# Designing a minibinder for an Actinopolyspora rRNA methyltransferase

A patch of acidic, basic and greasy side chains poses a double problem for a binder: it must cover the nonpolar surface without leaving nearby charges buried and unpaired. Such a patch spans helix and strand on this target, the 16S rRNA (guanine966-N2)-methyltransferase of Actinopolyspora, or possibly one domain of it. Every structure and binding outcome here comes from computation rather than experiment.

Target sequence: MTRIVAGTAGGRRIEVPQRGTRPVTERVREALFSALEAMTELSGTRVLDLFAGSGGFGFEALSRGAEHATFVESDRRAAGVLRRNAETLGFRSIGIEQSPVRSVLTRSPGEPYDLVFADPPFAMDSAELDECWQALVRNDWLNRDGLVIVERFWNSPAPVWPAGIEELRNKRYGDAAVYWAERVPPE

Starting binder, 67 residues: GAEEILRALARIADDLRELIRVLRRRESSGRSSPAEDALLDLAERAFDAVIDEIEEVKREDRERRRR

The predicted pose of the binder on its target:
């Protein structure tokens, strides 16, 4: 179990998928969202939660005023946990895609997103992840000035950002490293 | 109070972010001077410090309210 930190669902508990995932701690989520709120307004935003797991990032954003969240989670058991958490919290504007992130990002969205969270599995290949960041730009997943927030294990390779995305900040919180990046005009 | 401090820090963060964008464009186009490159480094560190302070102010305020 982990806890939504703030907003309309602040204090509510949600399930965390069993072994094979490393949940982001609520303290890391608290710090992450404090920084995020300094960079952008969450109210009215459209959120994409890649490698969603329990949905902690997407649900936290909804609790703090995001208008819509789409969750992408390929693992069947984790997707089941995600669906139960959505029902428990009662948020109305939610999409759940049970598919690999890579496959989802090959499409173009009907409407781009303002915020993209990614918390990929520890063992995921960094080159494969870097292709995901490329696809965000290539297939128009991000609005202008949209943000990408990536959480990795602290000793994992840093993201390699494509043309069209620039890093704003990175910070280590215990065992986690968090990277904030923004959509920028092409040169 | 905490609200006023956070508003001021948010304004500073916005200004630093914009300065960084401008200086990065000049660097990438080959138009930057050594002084501008040094200013970019400083602005990036300052931005990070301001965000860190916002995190800390919010954390302290939440703990105060819990009491």
């Amino acid at each position: 179990m982990t806890r939504i930190v703030a907003g309309t669902a602040g204090g509510r508990r949600i399930e965390v998928p069993q072994r094979g995932t490393r949940p982001v701690t609520e303290r890391v989520r608290e710090a992450l969202f404090s920084a995020l709120e300094a960079m952008t307004e969450l109210s009215g935003t459209r959120v994409l939660d890649l490698f969603a797991g329990s949905g902690g990032f997407g649900f936290e954003a909804l609790s703090r005023g995001a208008e819509h969240a789409t969750f992408v989670e390929s693992d069947r058991r984790a997707a089941g946990v995600l669906r139960r958490n959505a029902e428990t919290l009662g948020f109305r504007s939610i999409g759940i895609e049970q598919s690999p992130v890579r496959s989802v990002l090959t499409r173009s969205p009907g409407e781009p997103y303002d915020l993209v969270f990614a918390d990929p599995p520890f063992a995921m290949d960094s080159a494969e992840l870097d292709e995901c960041w490329q696809a965000l730009v290539r297939n128009d997943w991000l609005n202008r000035d949209g943000l990408v927030i990536v959480e990795r294990f602290w000793n994992s390779p840093a993201p390699v950002w494509p043309a069209g995305i620039e890093e704003l900040r990175n910070k280590r919180y215990g065992d986690a490293a968090v990277y904030w990046a923004e959509r920028v005009p092409p040169e | 109070g905490a609200e006023e401090i956070l508003r001021a820090l948010a304004r500073i963060a916005d200004d630093l972010r914009e300065l960084i964008r401008v200086l990065r464009r000049r660097e990438s186009s080959g138009r930057s001077s050594p002084a501008e490159d040094a200013l970019l480094d400083l602005a990036e560190r300052a931005f990070d410090a301001v965000i860190d302070e916002i995190e800390e102010v919010k954390r302290e305020d939440r703990e105060r309210r819990r009491r």

The binder engages the site with two helices. Helix 1 presents R17, R21 and R24 to the target's acidic D145, E166 and E182. Helix 2 lays F47, I51 and I54 against the target's A35, A38 and M39. Its D48, D52 and E55 face the target's basic R169 and K171, while its K58 and R62 pair with target E37 and E30.

All mutations are in the binder. Each variant is built on, and compared with, the best design so far, called the parent.

## R24→Q

In the model, R24→Q renders the binder less sticky toward the target. The parent's R24 forms a salt bridge with target E166 and a hydrogen bond to the backbone of target E167. Glutamine can donate hydrogen bonds but is shorter and neutral, so lost reach or charge is the likely cost. The variant cannot be placed reliably, and the parent stays.

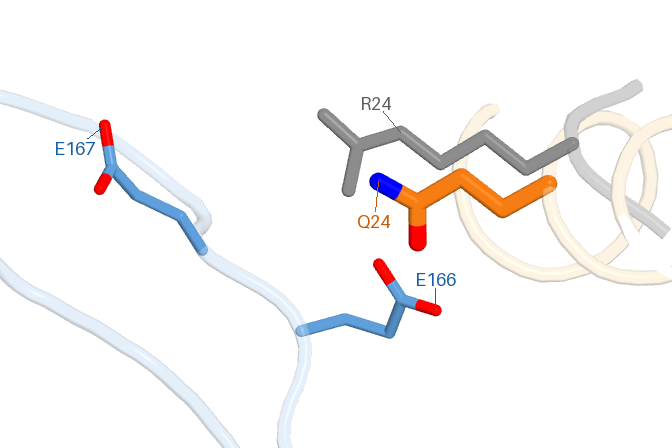
R24→Q beside target E166 and E167, with the old side chain in gray, the new one in orange and target residues in blue. Dashes in these pictures mark polar contacts in a single prediction; the text goes by what most predictions agree on, which may be fewer bonds.

## I51→V + E55→R + K58→Q

The predicted affinity of this variant comes out far behind the parent's. In the parent, I51 rests against target A35, M39 and R169, E55 pairs with target R169 and K171, and K58 pairs with target E37. The mutations shrink a nonpolar contact, put a positive charge where basic residues await it, and neutralize a salt bridge partner. Any could contribute, and no dependable pose emerges to suggest which. None is kept.

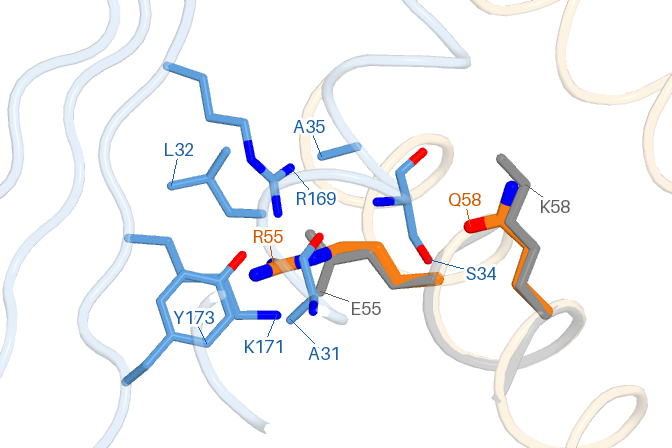
E55→R and K58→Q, laid onto the parent's pose, near target S34, R169, K171 and Y173.

## A13→I + E44→L

Were the binder to take on A13→I + E44→L, the expected result would be a large improvement in binding. Neither original residue touches the target consistently. Now I13 meets target M39 and L44 meets target L168, while the binder's I20 also settles against L168. A few contacts elsewhere give way, including a backbone hydrogen bond from binder D48 to target R169.

Covering more of the target's methionine and leucine with nonpolar side chains plausibly explains the gain, though the two mutations' shares are unknown. This variant becomes the parent.

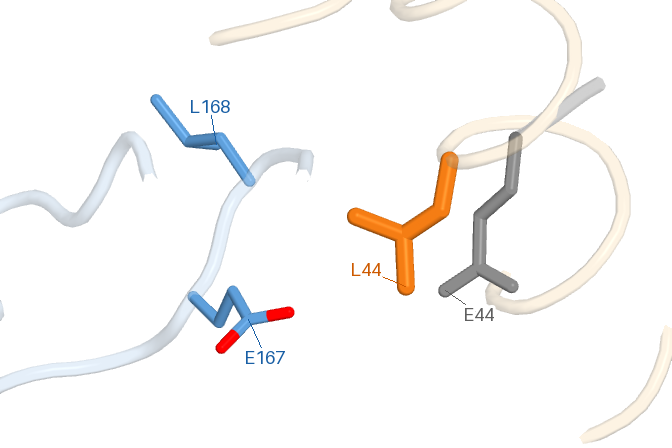
E44→L next to target E167 and L168.

## I51→L

I51→L is predicted to enhance affinity for the target. Leucine keeps isoleucine's contacts with target A35, M39 and R169 but gives up one with target W180. Nearby, binder E55 gains contact with target A35 and Y173, and binder R17 regains a hydrogen bond to the target's M39 backbone.

The two side chains are isomers, so shape is the probable cause: branching farther from the backbone may let the helix sit more comfortably. L51 is carried forward.

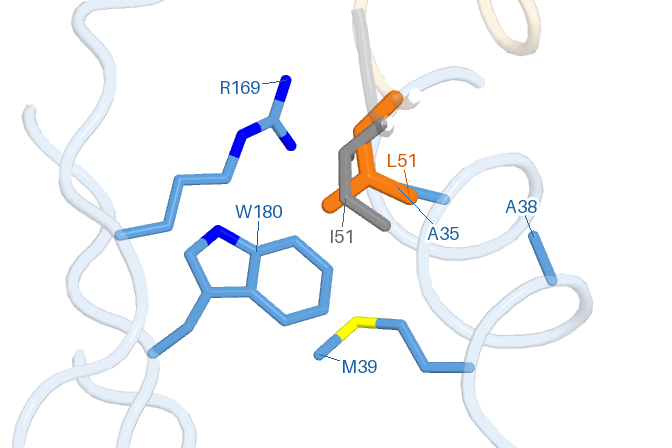
I51→L among target A35, A38, M39, R169 and W180.

## E55→F

E55→F likely makes this a much looser binder. The glutamate lies against target A31, A35 and Y173, forms a salt bridge with target R169 and hydrogen-bonds to Y173. Phenylalanine can make neither polar interaction and instead leans toward target E30, A31 and S34. Binder K58 also loses its hold on S34.

Because this mutation stands alone, it suggests that nonpolar bulk cannot replace the carboxylate's paired interactions. The parent keeps E55.

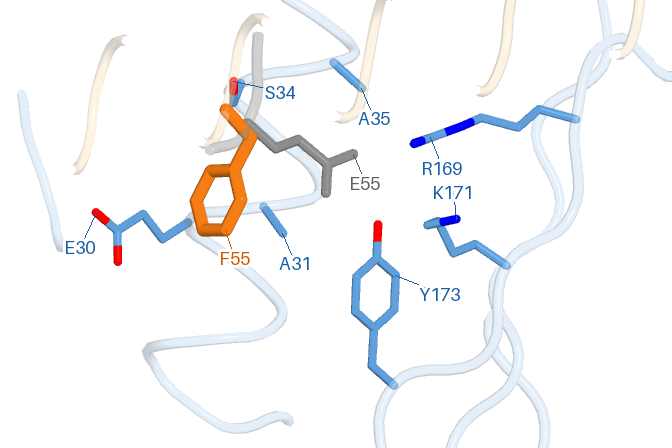
E55→F with target E30, A31, S34, A35, R169, K171 and Y173.

## I13→A + R24→E

Under I13→A + R24→E, computed binding is far worse. Returning to alanine removes the side chain that reaches target M39. At position 24, glutamate cannot donate a hydrogen bond to the target's E167 backbone, and it brings negative charge toward target E166. Both are plausible liabilities, but the complex is too uncertain to show the new contacts. The variant is dropped.

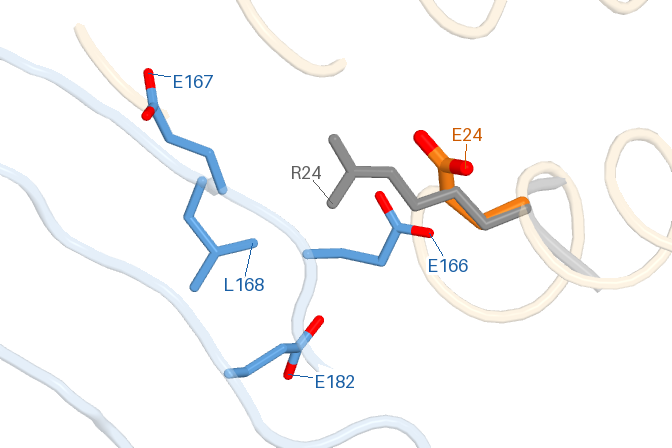
R24→E, overlaid on the parent's pose, near target E166, E167, L168 and E182.

## D14→M + R17→N + D48→Y

This trio renders the binder far less sticky in the prediction. The parent's D14 only grazes target A38, but R17 bonds to the backbone of target M39 and D145 and pairs with target E182, and D48 pairs with target R169. Asparagine may be too short to span R17's partners, and tyrosine trades D48's charge for bulk. The model finds no trustworthy placement, so the cause stays open and the parent stands.

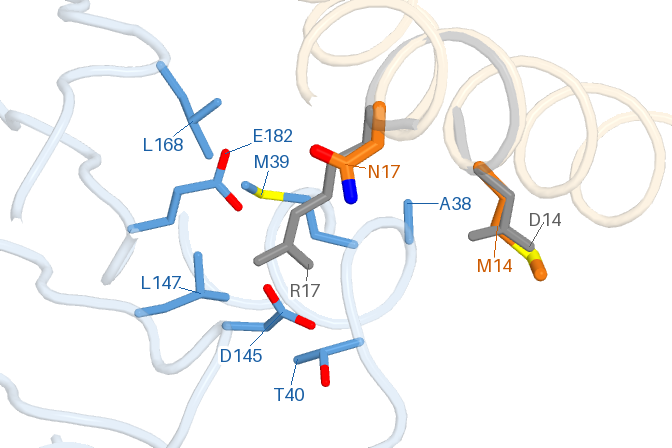
R17→N and D14→M, laid onto the parent's pose, near target A38, M39, D145 and E182.

## R21→F + E55→L + R62→L

Set against the parent, this variant's modelled affinity falls far behind. Nonpolar groups replace charged ones along the interface: R21 pairs with target D145 and E182, E55 with target R169, and R62 with target E30. Leaving those target charges unpartnered is probably costly, in keeping with E55→F, although the binding geometry is unresolved. The mutations are discarded.

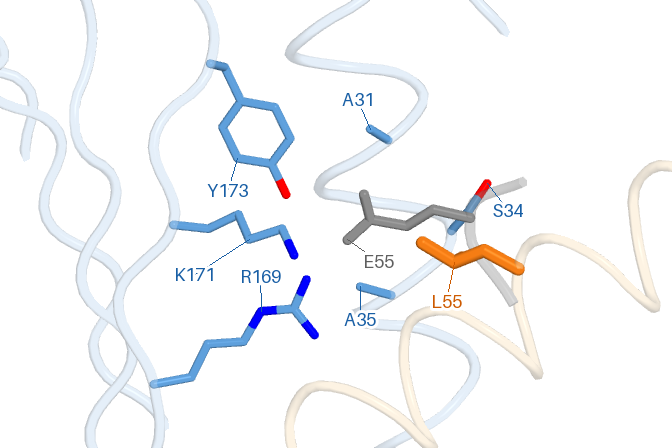
E55→L near target A31, A35, R169, K171 and Y173.

## R24→K + D48→T

Adopting R24→K + D48→T would bring a large predicted loss of binding. K24 keeps the hydrogen bond to the target's E167 backbone and even forms a salt bridge with target E166. T48 still touches target R169 but cannot pair with its charge.

That missing salt bridge is one suspect, and lysine's smaller hydrogen-bonding head is another. The contacts do not account for so large a drop. The parent is retained.

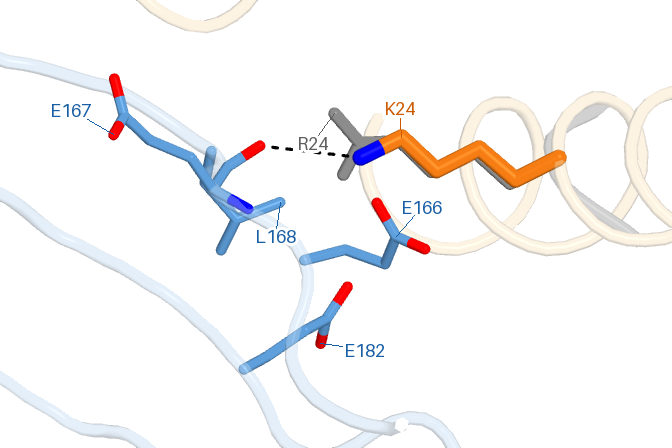
R24→K beside target E166, E167, L168 and E182.

## A10→K

A10→K is predicted to roughly preserve affinity. Alanine just brushes target A38, whereas lysine's longer chain lies against it. Meanwhile binder I13 loses contact with target M39, so the gain and loss may cancel. The parent keeps A10.

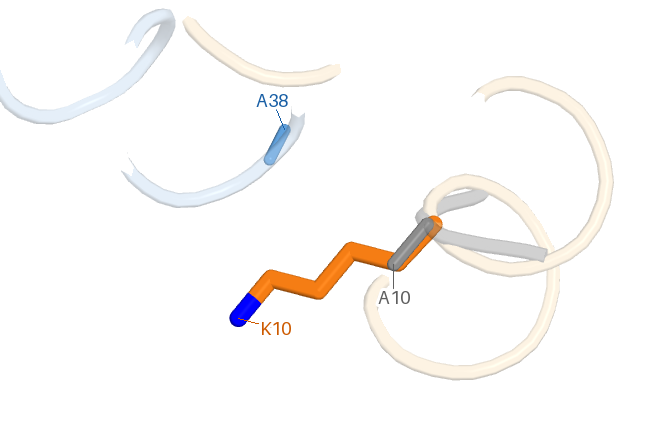
A10→K next to target A38.

## R21→K + L44→F

This pair likely makes a looser binder. R21 forms salt bridges with both target D145 and E182, while K21 keeps only D145. Arginine's broad guanidinium group is generally better at spanning neighboring carboxylates. F44 still meets target L168, but binder D48 loses some contact with target R169. Either mutation could be responsible, and neither is kept.

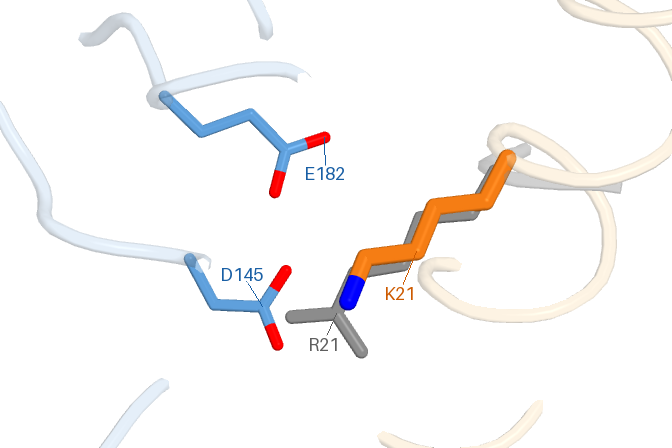
R21→K with target D145 and E182.

## S28→R + L44→K + D48→S

Under these mutations, computed binding is essentially unaffected. R28 comes just within reach of target E166 and E187, where serine made no lasting contact. K44 only skims target E167 and L168, giving up leucine's closer fit. S48 replaces the salt bridge to target R169 with a hydrogen bond.

Binder R24 and E55 gain salt bridges to target E182 and K171, respectively, which may offset the losses. An acid at position 48 thus appears dispensable in this combination. The parent remains.

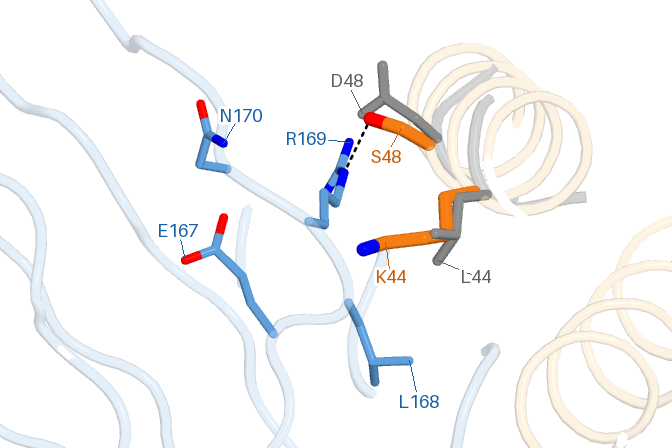
D48→S and L44→K near target E167, L168, R169 and N170.

## R17→Y + K58→M

R17→Y + K58→M renders the modelled binder much less sticky. Y17 lies against target M39, L168 and E182 and hydrogen-bonds to E182, but loses arginine's salt bridge and backbone bonds. M58 still touches target S34, yet gives up lysine's hydrogen bond to that backbone and its salt bridge with target E37. The added nonpolar contact apparently fails to repay the polar losses, though the two positions cannot be separated. The variant is set aside.

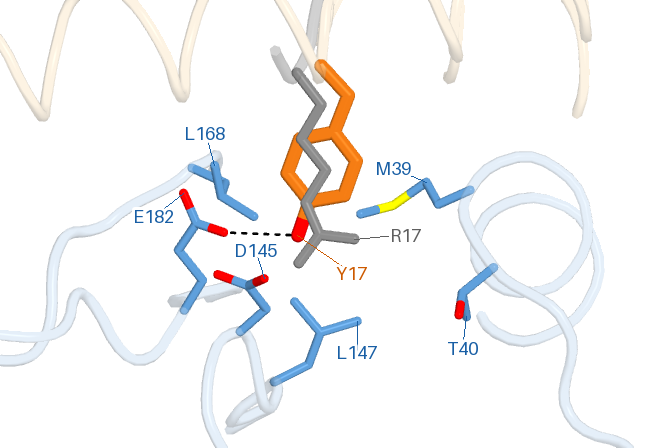
R17→Y among target M39, T40, D145, L147, L168 and E182.

## A10→K + S28→R + I54→V

The predicted affinity of this variant comes out ahead of the parent's. K10 again rests on target A38, the smaller V54 preserves isoleucine's contact with it, and binder I13 now reaches it too. R28 forms a salt bridge with target E166.

A10→K alone made no clear difference, so the benefit probably involves the new salt bridge, a better fit around A38, or both. All three mutations pass into the new parent.

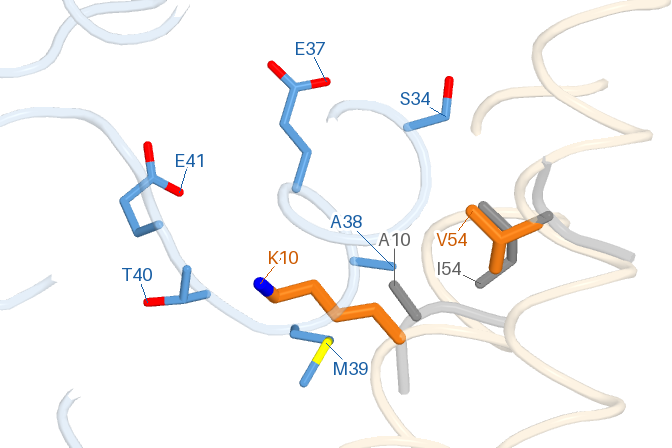
I54→V and A10→K near target S34, E37, A38 and M39.

## R17→H

Were the binder to take on R17→H, little change in binding would be expected. Histidine gives up the bond to the target's M39 backbone and the salt bridge with target E182. Instead it hydrogen-bonds to E182 and lies against target L168, while binder R24 gains a salt bridge with target E166.

A full positive charge therefore seems optional here. Tyrosine also bonded to E182, so its variant's decline may reflect greater size or the accompanying K58→M. The parent keeps R17.

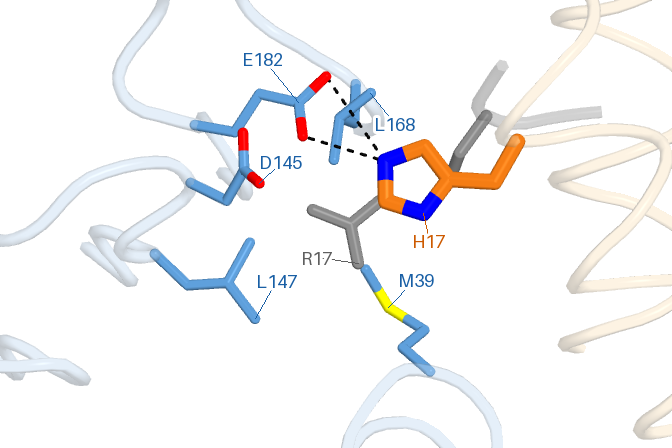
R17→H among target M39, D145, L147, L168 and E182.

## R17→I + D52→F + E55→R

This combination is predicted to reduce affinity sharply. I17 touches target M39 but cannot bond to target E182. F52 loses aspartate's salt bridges with target R169 and K171 and finds no regular partner. R55 leaves target R169 and Y173 for target S34.

The binder shifts, pulling its I13 off target M39 and its L44 off target L168. Losing both acids opposite the basic patch may drive that movement. The variant is not kept.

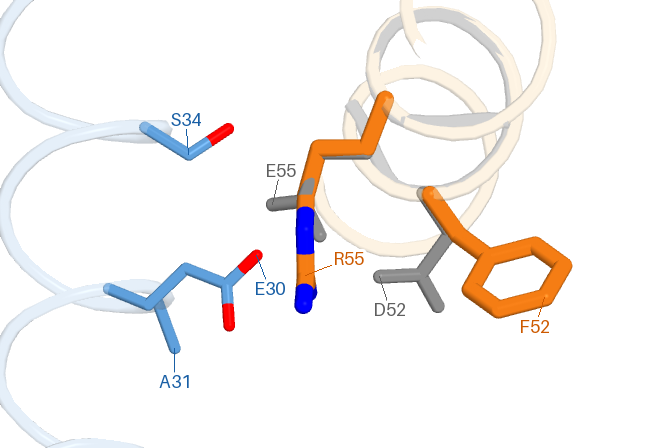
E55→R and D52→F near target E30, A31 and S34, with the old binder laid onto the new pose.

## K10→L + R21→K + L51→R

These mutations likely make a far looser binder. Arginine at 51 would put a charge into leucine's nonpolar seat by target A35 and M39, next to the like-charged target R169. K21 may again miss target E182, while L10 could in principle still cover target A38. With no credible pose, these remain inferences. The parent is unchanged.

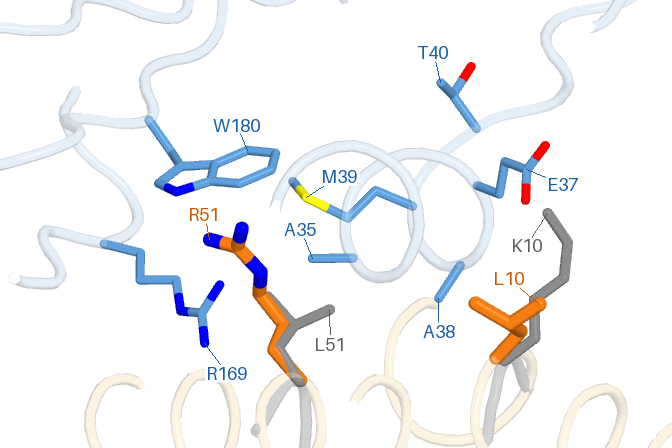
L51→R and K10→L, overlaid on the parent's pose, near target A35, A38, M39, R169 and W180.

## D52→S

Under D52→S, predicted binding is about the same. Serine replaces the salt bridges to target R169 and K171 with hydrogen bonds to both, while binder K58 loses its bond to the target's S34 backbone. A small polar group seems sufficient here, perhaps because binder D48 and E55 still supply negative charge. D52 stays.

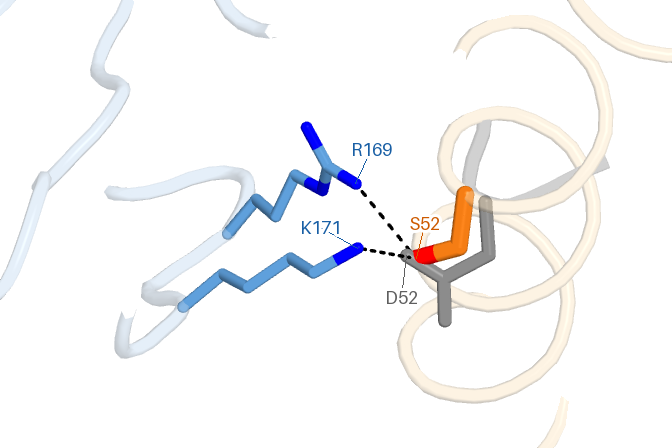
D52→S with target R169 and K171.

## The resulting design

The best design carries A10→K + A13→I + S28→R + E44→L + I51→L + I54→V. It is predicted to bind far better than the starting binder, and its interface is modelled with confidence.

Final sequence: GAEEILRALKRIIDDLRELIRVLRRRERSGRSSPAEDALLDLALRAFDAVLDEVEEVKREDRERRRR

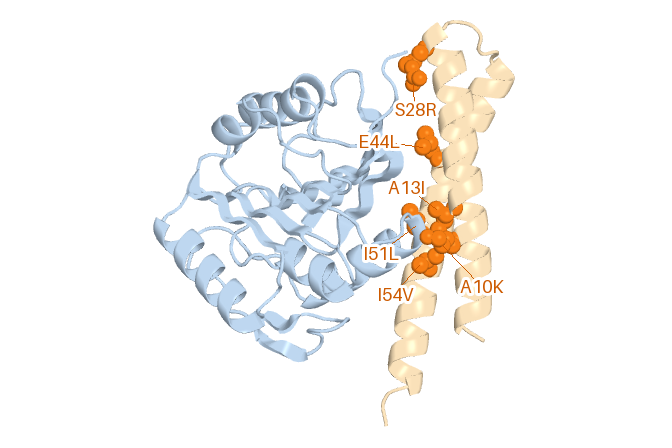
The final complex, with the target in pale blue, the binder in pale orange and side chains that differ from the start as orange spheres.

## What this target wants

The predictions favor a nonpolar center over target A35, A38, M39 and L168, supplied by binder I13, L44, F47, L51 and V54. The largest gain comes from adding I13 and L44 together, and leucine is preferred to isoleucine at 51.

Around that center, they favor complementary charges. Binder R21, R24 and R28 face the target's D145, E166 and E182, with either arginine or histidine at 17. Binder E55, serving target R169 and Y173, has the clearest support from a single mutation. Positions 48 and 52 are acidic in the best design, but serine is tolerated at 52 and, alongside other mutations, at 48. Binder K58 and R62 pair with target E37 and E30, though neither is tested alone.

The predictions argue against replacing R24 with glutamine or E55 with phenylalanine. Combined mutations also caution against lysine at 21 or 24, positive charge at 51 or 55, and trading established salt bridges for greasy side chains.